Designing a minibinder against Centromere protein S

Target sequence: MEEEAETEEQQRFSYQQRLKAAVHYTVGCLCEEVALDKEMQFSKQTIAAISELTFRQCENFAKDLEMFARHAKRTTINTEDVKLLARRSNSLLKYITDKSEEIAQINLERKAQKKKKSEDGSKNSRQPAEAGVVESEN

Starting binder sequence: DNDDDAEELIVLGLLFGVAVVSGDEEEAEELLEEIEEVLGPGSSITKILMSGFREAREIEKENKDDSSSSRYVLIYLFALLFLLIFVFKFKKNN

Co-folded model of the target and the binder:
């Protein structure tokens, strides 16, 4: 009942369990949709196995991204780390690069449009480069 | 073949994960809208997955001061992405 101060390890464990529960719930929902569509059933054990395997594989991907960022002496994961994750697929690398540039261009245009409304004059290209990709210089 | 849509979803999901943990809310929203558009917003599977993606953003906001929380948010986002690709390919092949 009372709110206890949790240790750092207890907070991390609670957070992990919350996320594992979210993955398990989502797997259950998706399995139910597939079961209805394909007229089949998934046992609780099958859903649990899928959930555990999915979580474990994605944990490995996240740890790789953290390692790539840390090797680059950053504390924040960015698009360059995603490119390293996909380094063996030229098609994924191209898609990652093209989409990232597209989104950056859209955000740049949105910011420039807001400045045009307030300045009403000649506009210099003054965009925050890599906004939201690099947060700190640790 | 049909792998172009799957590759697009993979890329959008990965970039969404980066935007979320970077705190770039505008980029995250743009990517989320594109993911929903590719999935087709009318299906229950899309609604389930989009709800999951939005939840991950909220979890990151609650824990942005804890760098280890970004790991678990990424795990959840990648799990949603993996499941998304699996369901997407499963439905298209049948």
């Amino acid at each position: 009942m009372e709110e206890e101060a949790e240790t750092e390890e207890q907070q991390r464990f609670s957070y992990q369990q919350r996320l594992k529960a979210a993955v398990h719930y989502t797997v259950g929902c998706l399995c139910e949709e597939v079961a209805l569509d394909k007229e089949m059933q998934f046992s609780k054990q099958t859903i649990a196995a899928i959930s555990e395997l999915t979580f474990r594989q994605c944990e490995n991907f996240a740890k790789d991204l953290e390692m790539f960022a840390r090797h680059a002496k950053r504390t924040t994961i960015n698009t360059e780390d995603v490119k390293l994750l996909a380094r063996r697929s030229n098609s994924l690398l191209k898609y990652i690069t093209d989409k990232s540039e597209e989104i950056a261009q859209i955000n740049l245009e949105r910011k420039a449009q807001k400045k045009k409304k307030s300045e009403d004059g000649s506009k210099n290209s003054r965009q925050p480069a890599e906004a939201g990709v690099v947060e700190s210089e640790n | 073949d049909n792998d172009d849509d799957a590759e697009e979803l993979i890329v959008l999901g990965l970039l969404f994960g980066v935007a979320v943990v970077s705190g770039d809310e505008e980029e995250a929203e743009e990517l989320l809208e594109e993911i929903e558009e590719v999935l087709g917003p009318g299906s229950s599977i899309t609604k389930i997955l989009m709800s999951g993606f939005r939840e991950a953003r909220e979890i990151e906001k609650e824990n942005k001061d804890d760098s280890s929380s970004s790991r678990y948010v990424l795990i959840y986002l990648f799990a949603l992405l993996f499941l998304l690709i699996f369901v997407f390919k499963f439905k298209k092949n049948n």

All structures and binding outcomes here are computed, not measured.

1. Problem: The starting binder is the first reference, meaning the best design so far. How does L14Q, in its helix 1, compare? Solution: It is inferior by the score. Both leucine and glutamine rest against target V82, but a polar amide probably suits that hydrophobic neighbor less well. Binder E7 also loses its hydrogen bond to target S91, although binder helix 4 adds contacts with target T54 and A62.

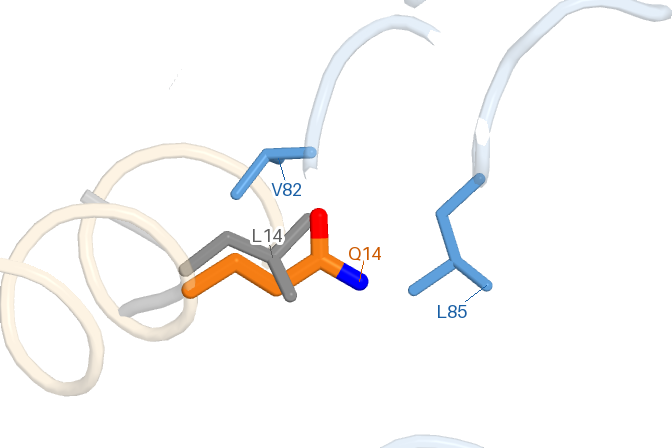
Binder substitution L14Q beside target V82 and L85, with the old side chain gray, the new one orange and target residues blue. These views use one predicted model apiece and draw its polar contacts as dashes; some don't hold up in repeat predictions, and the text doesn't count them.

2. Problem: What does L15E do in binder helix 1? Solution: The result is far inferior by the score. Leucine lies against target K99, whose side chain has a long nonpolar stretch. With glutamate, the complex cannot be modelled reliably, so its contacts are unknown. Pairing an acid with lysine might look attractive, but the leucine probably supplies hydrophobic packing that a charge cannot replace.

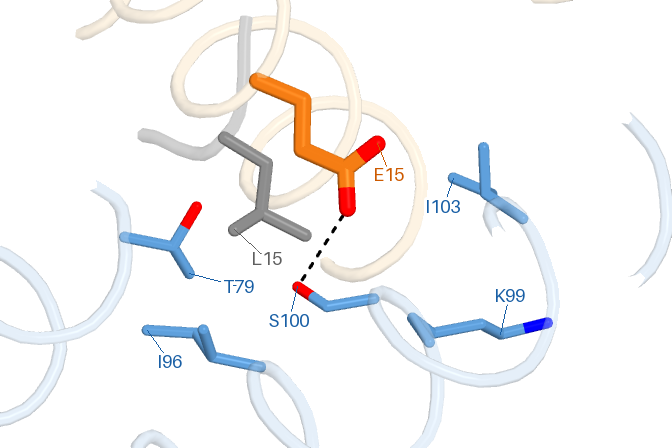
L15E with target T79, I96, K99, S100 and I103.

3. Problem: How does the binder fare with D4E in helix 1 and E30D in helix 2 together? Solution: The pair is superior by the score, and both substitutions enter the reference. Position 4 only grazes target Y95 with either acid, and the shorter D30 keeps the salt bridge to target R110. Elsewhere, binder L74 meets target A62, while binder V11 leaves target K99. These shifts do not clearly explain the gain, and neither substitution can be credited alone.

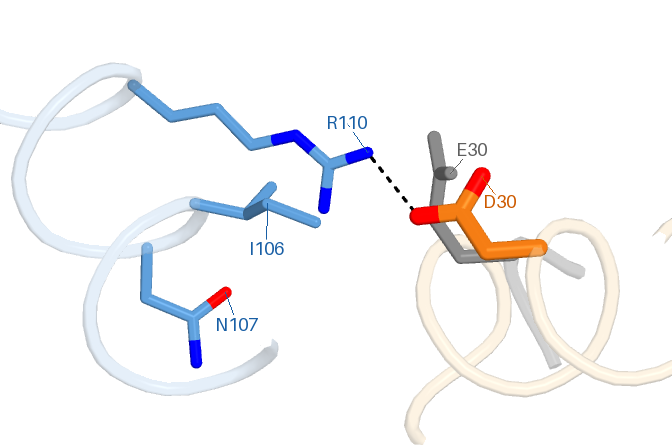
E30D with target I106, N107 and R110.

4. Problem: What follows from F86T in binder helix 4? Solution: The score is essentially unchanged, and the reference stays. Neither the aromatic ring nor the small polar threonine holds a steady target contact here, which may explain the tolerance. A hydrogen bond appears between binder N94 and target K38 without evident benefit.

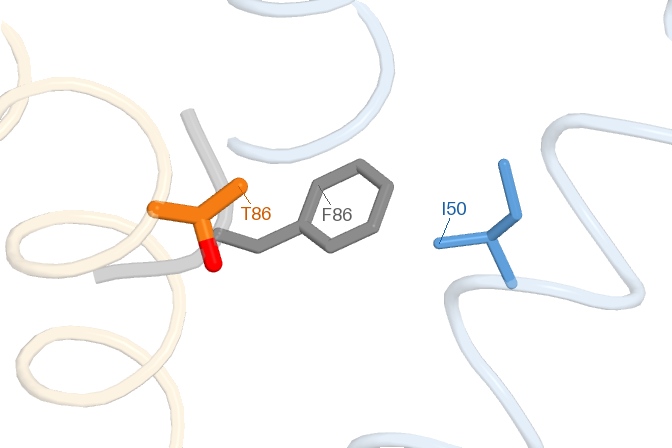
F86T with target I50.

5. Problem: How does V11S, in binder helix 1, compare with the reference? Solution: The two are about level by the score, so valine remains. Serine preserves valine's contacts with target Y95 and I96, suggesting that a small polar group can also fit here. Binder N94 again gains its bond to target K38, while binder L74 loses touch with target A62.

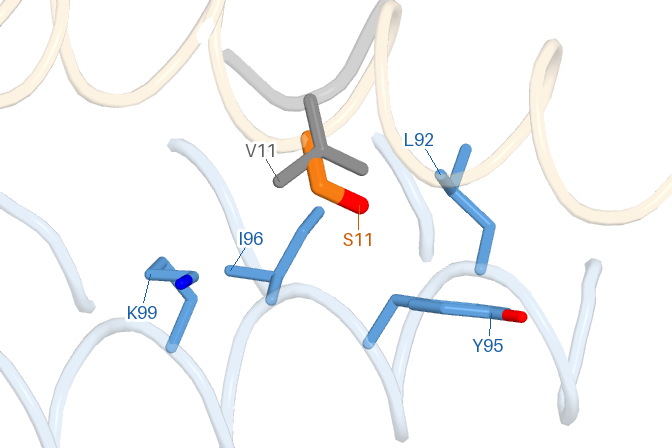
V11S with target L92, Y95, I96 and K99.

6. Problem: What is the effect of E55Y in binder helix 3? Solution: Tyrosine is superior by the score and is carried forward. The glutamate has no stable partner on the target, whereas the tyrosine reaches target A22. Its broad ring plausibly covers a small nonpolar surface that a carboxylate is poorly suited to use.

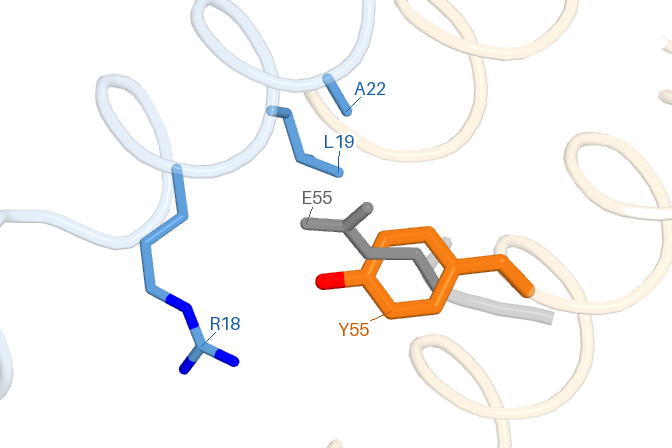
E55Y with target R18, L19 and A22.

7. Problem: Where does Y72T, in binder helix 4, leave the design? Solution: It is inferior by the score, and tyrosine stays. In the reference, Y72 packs against target Q16, while threonine touches target Y15 and L19 instead. The short side chain thus finds partners, but probably cannot replace the reach and surface of the ring.

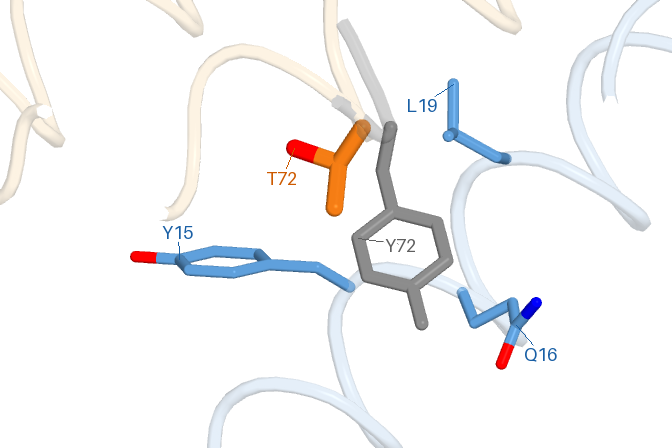
Y72T with target Y15, Q16 and L19.

8. Problem: What happens when L14V in binder helix 1 is combined with N94A at the binder's C-terminus? Solution: By the score, the combination is inferior, and neither substitution is kept. Valine still meets target V82, though with less bulk. Alanine still touches target K38 but lacks asparagine's side-chain hydrogen bond to it. Nearby contacts rearrange: binder F90 trades target K38 for M40, and binder K91 makes a backbone hydrogen bond with target K38. Either substitution could be responsible, although steps 1 and 8 are both consistent with a preference for leucine at 14.

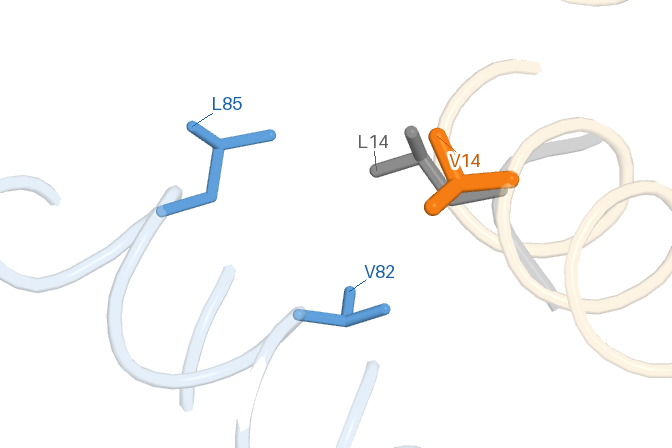
L14V with target V82 and L85.

9. Problem: How does the design respond to E8I in binder helix 1? Solution: The score hardly moves, and the reference is retained. Neither glutamate nor isoleucine engages the target consistently, and a new contact between binder F78 and target A62 makes no clear difference. Added hydrophobicity seems to offer little without a surface to cover.

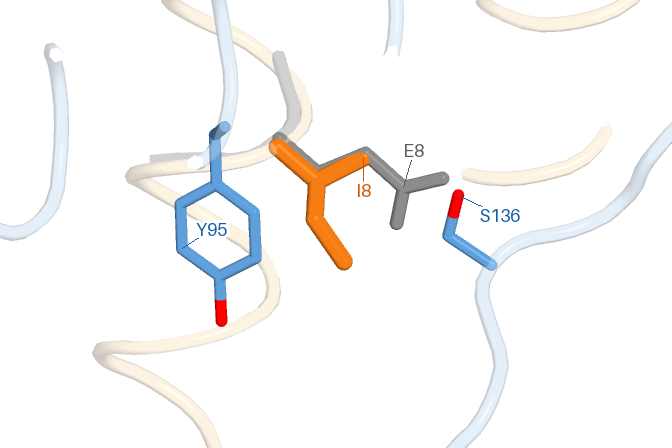
E8I with target Y95 and S136.

10. Problem: What comes of V87W in binder helix 4? Solution: This variant is superior by the score and becomes the reference. Valine touches target L30, while the much larger tryptophan spans both L30 and E33. Binder F86 also settles against target L30, binder I45 against target C29, and binder S68 against target R12. The indole likely fills out the packing around L30 and covers the nonpolar part of E33.

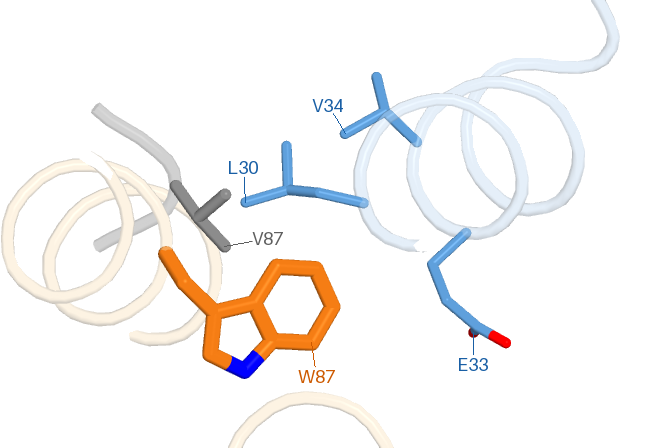
V87W with target L30, E33 and V34.

11. Problem: What does S44K bring to binder helix 3? Solution: It is roughly equal by the score and is not adopted. Serine only brushes target E33, and lysine only brushes target E32 and E33. Despite the opposite charges, no salt bridge forms, perhaps because the flexible lysine remains mostly in solvent.

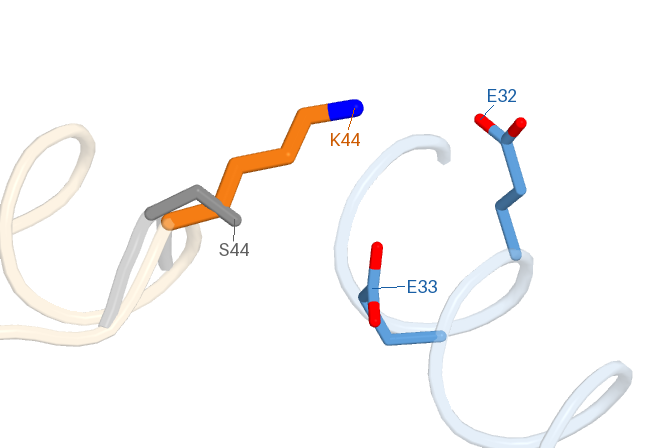
S44K with target E32 and E33.

12. Problem: How does L74E, in binder helix 4, perform? Solution: By the score it is far inferior, so leucine stays. L74 sits against the small, nonpolar target A62. Glutamate instead contacts target E66 and I77, bringing its negative charge close to that of E66. Repulsion and the cost of placing a carboxylate beside hydrophobic surface are likely causes. Binder F78 and F82 pick up contacts, but binder S68, F86 and F90 lose some, suggesting a disturbance along the helix.

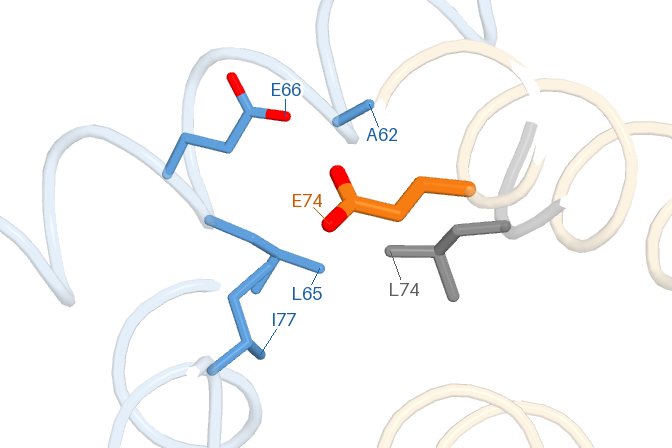
L74E with target A62, L65, E66 and I77.

13. Problem: What is the outcome of V73A in binder helix 4? Solution: Alanine is inferior by the score and is set aside. Both side chains make only glancing contact with target L19, so direct contacts do not explain the decline. Binder I59 and Y72 move onto target L19, while binder S68, S69 and F86 lose contact with target R12, Y15 and L30, respectively. Valine may help hold helix 4 in position within the binder.

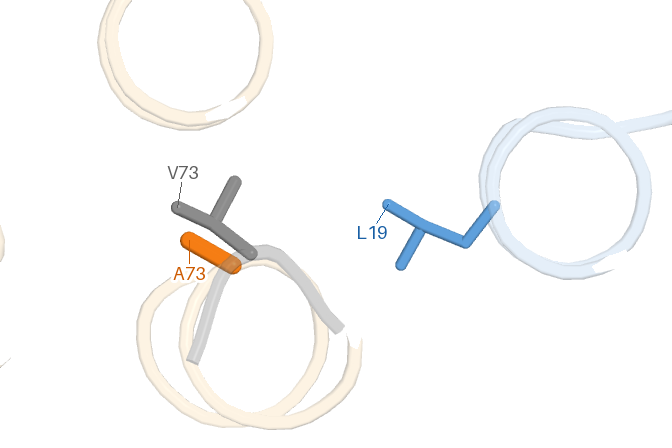
V73A with target L19.

14. Problem: How does I48Y, in binder helix 3, measure up? Solution: The score is much the same, and isoleucine is retained. Isoleucine lies against target C29, whereas tyrosine reaches target Y25 and T26. Binder S68 and F86 also lose their contacts with target R12 and L30. The larger ring appears to exchange one patch for another without net gain.

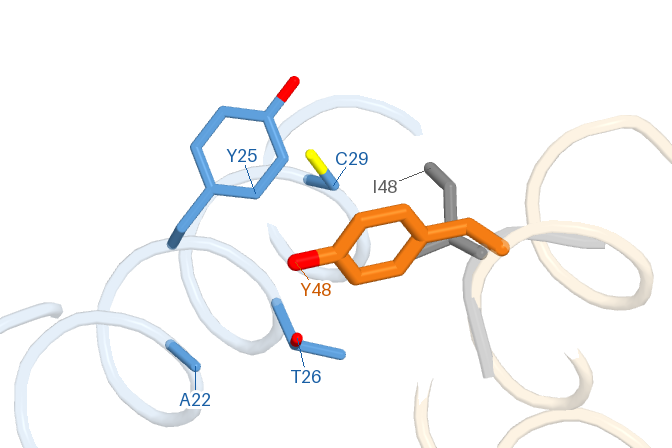
I48Y with target A22, Y25, T26 and C29.

15. Problem: What results from N94D at the binder's C-terminus? Solution: It is on a par with the reference by the score and is not kept. Asparagine's hydrogen bond to target K38 becomes a salt bridge, but the new negative charge also lies near target D37. Attraction and repulsion may roughly cancel.

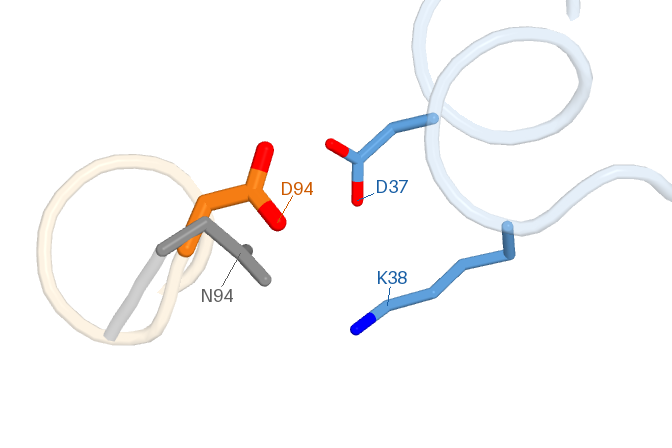
N94D with target D37 and K38.

16. Problem: How does the design do with E7Q in binder helix 1? Solution: The score shows no appreciable change, and the reference stands. Like glutamate, glutamine hydrogen-bonds to target S91 and packs against target L92 and Y95, although binder Y72 loses contact with target R12. Shape and hydrogen bonding seem to matter more than charge at position 7.

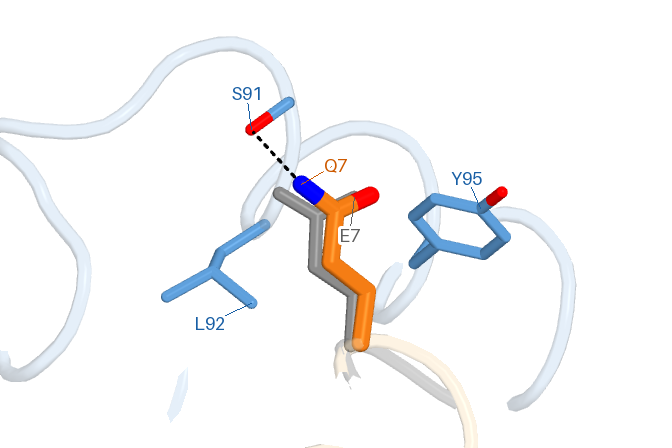
E7Q with target S91, L92 and Y95.

The best design overall is the one from step 10, carrying D4E, E30D, E55Y and V87W. It is far superior to the starting binder by the score, and its interface is predicted with confidence.

Final binder sequence: DNDEDAEELIVLGLLFGVAVVSGDEEEAEDLLEEIEEVLGPGSSITKILMSGFRYAREIEKENKDDSSSSRYVLIYLFALLFLLIFWFKFKKNN

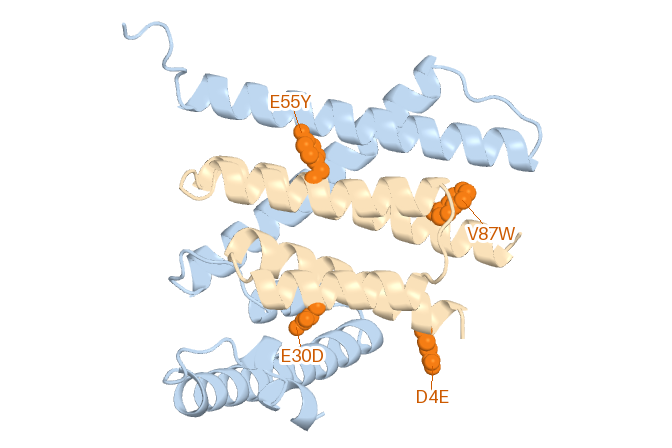
The whole final complex, with the target pale blue, the binder pale orange and side chains that differ from the start shown as orange spheres.

For this target, the predictions favor a broad hydrophobic interface built on binder helices 1 and 4. In helix 1, they favor leucine at 14 against target V82 and at 15 against target K99. In helix 4, they favor tyrosine at 72 near target Q16, leucine at 74 against target A62, valine over alanine at 73, and tryptophan at 87 across target L30 and E33. Binder I75, Y76, F78, A79, L83 and F90 complete that face in the model, though none is tested by substitution. Tyrosine is also preferred at binder position 55, but its contact with target A22 does not persist in the final model.

Polar contacts add to this packing. Binder E26, D30 and E34 form modelled salt bridges with target K114, R110 and K99, and binder R71 pairs with target E66. Binder position 7 accepts an acid or an amide beside target S91, as does position 94 beside target K38. Positions 8, 11, 44, 48 and 86 tolerate the substitutions tried, though F86 gains target contacts once W87 is present.

Above all, the predictions favor keeping acidic side chains out of binder positions 15 and 74. They also argue against glutamine at 14 and against the smaller side chains tried at 72 and 73.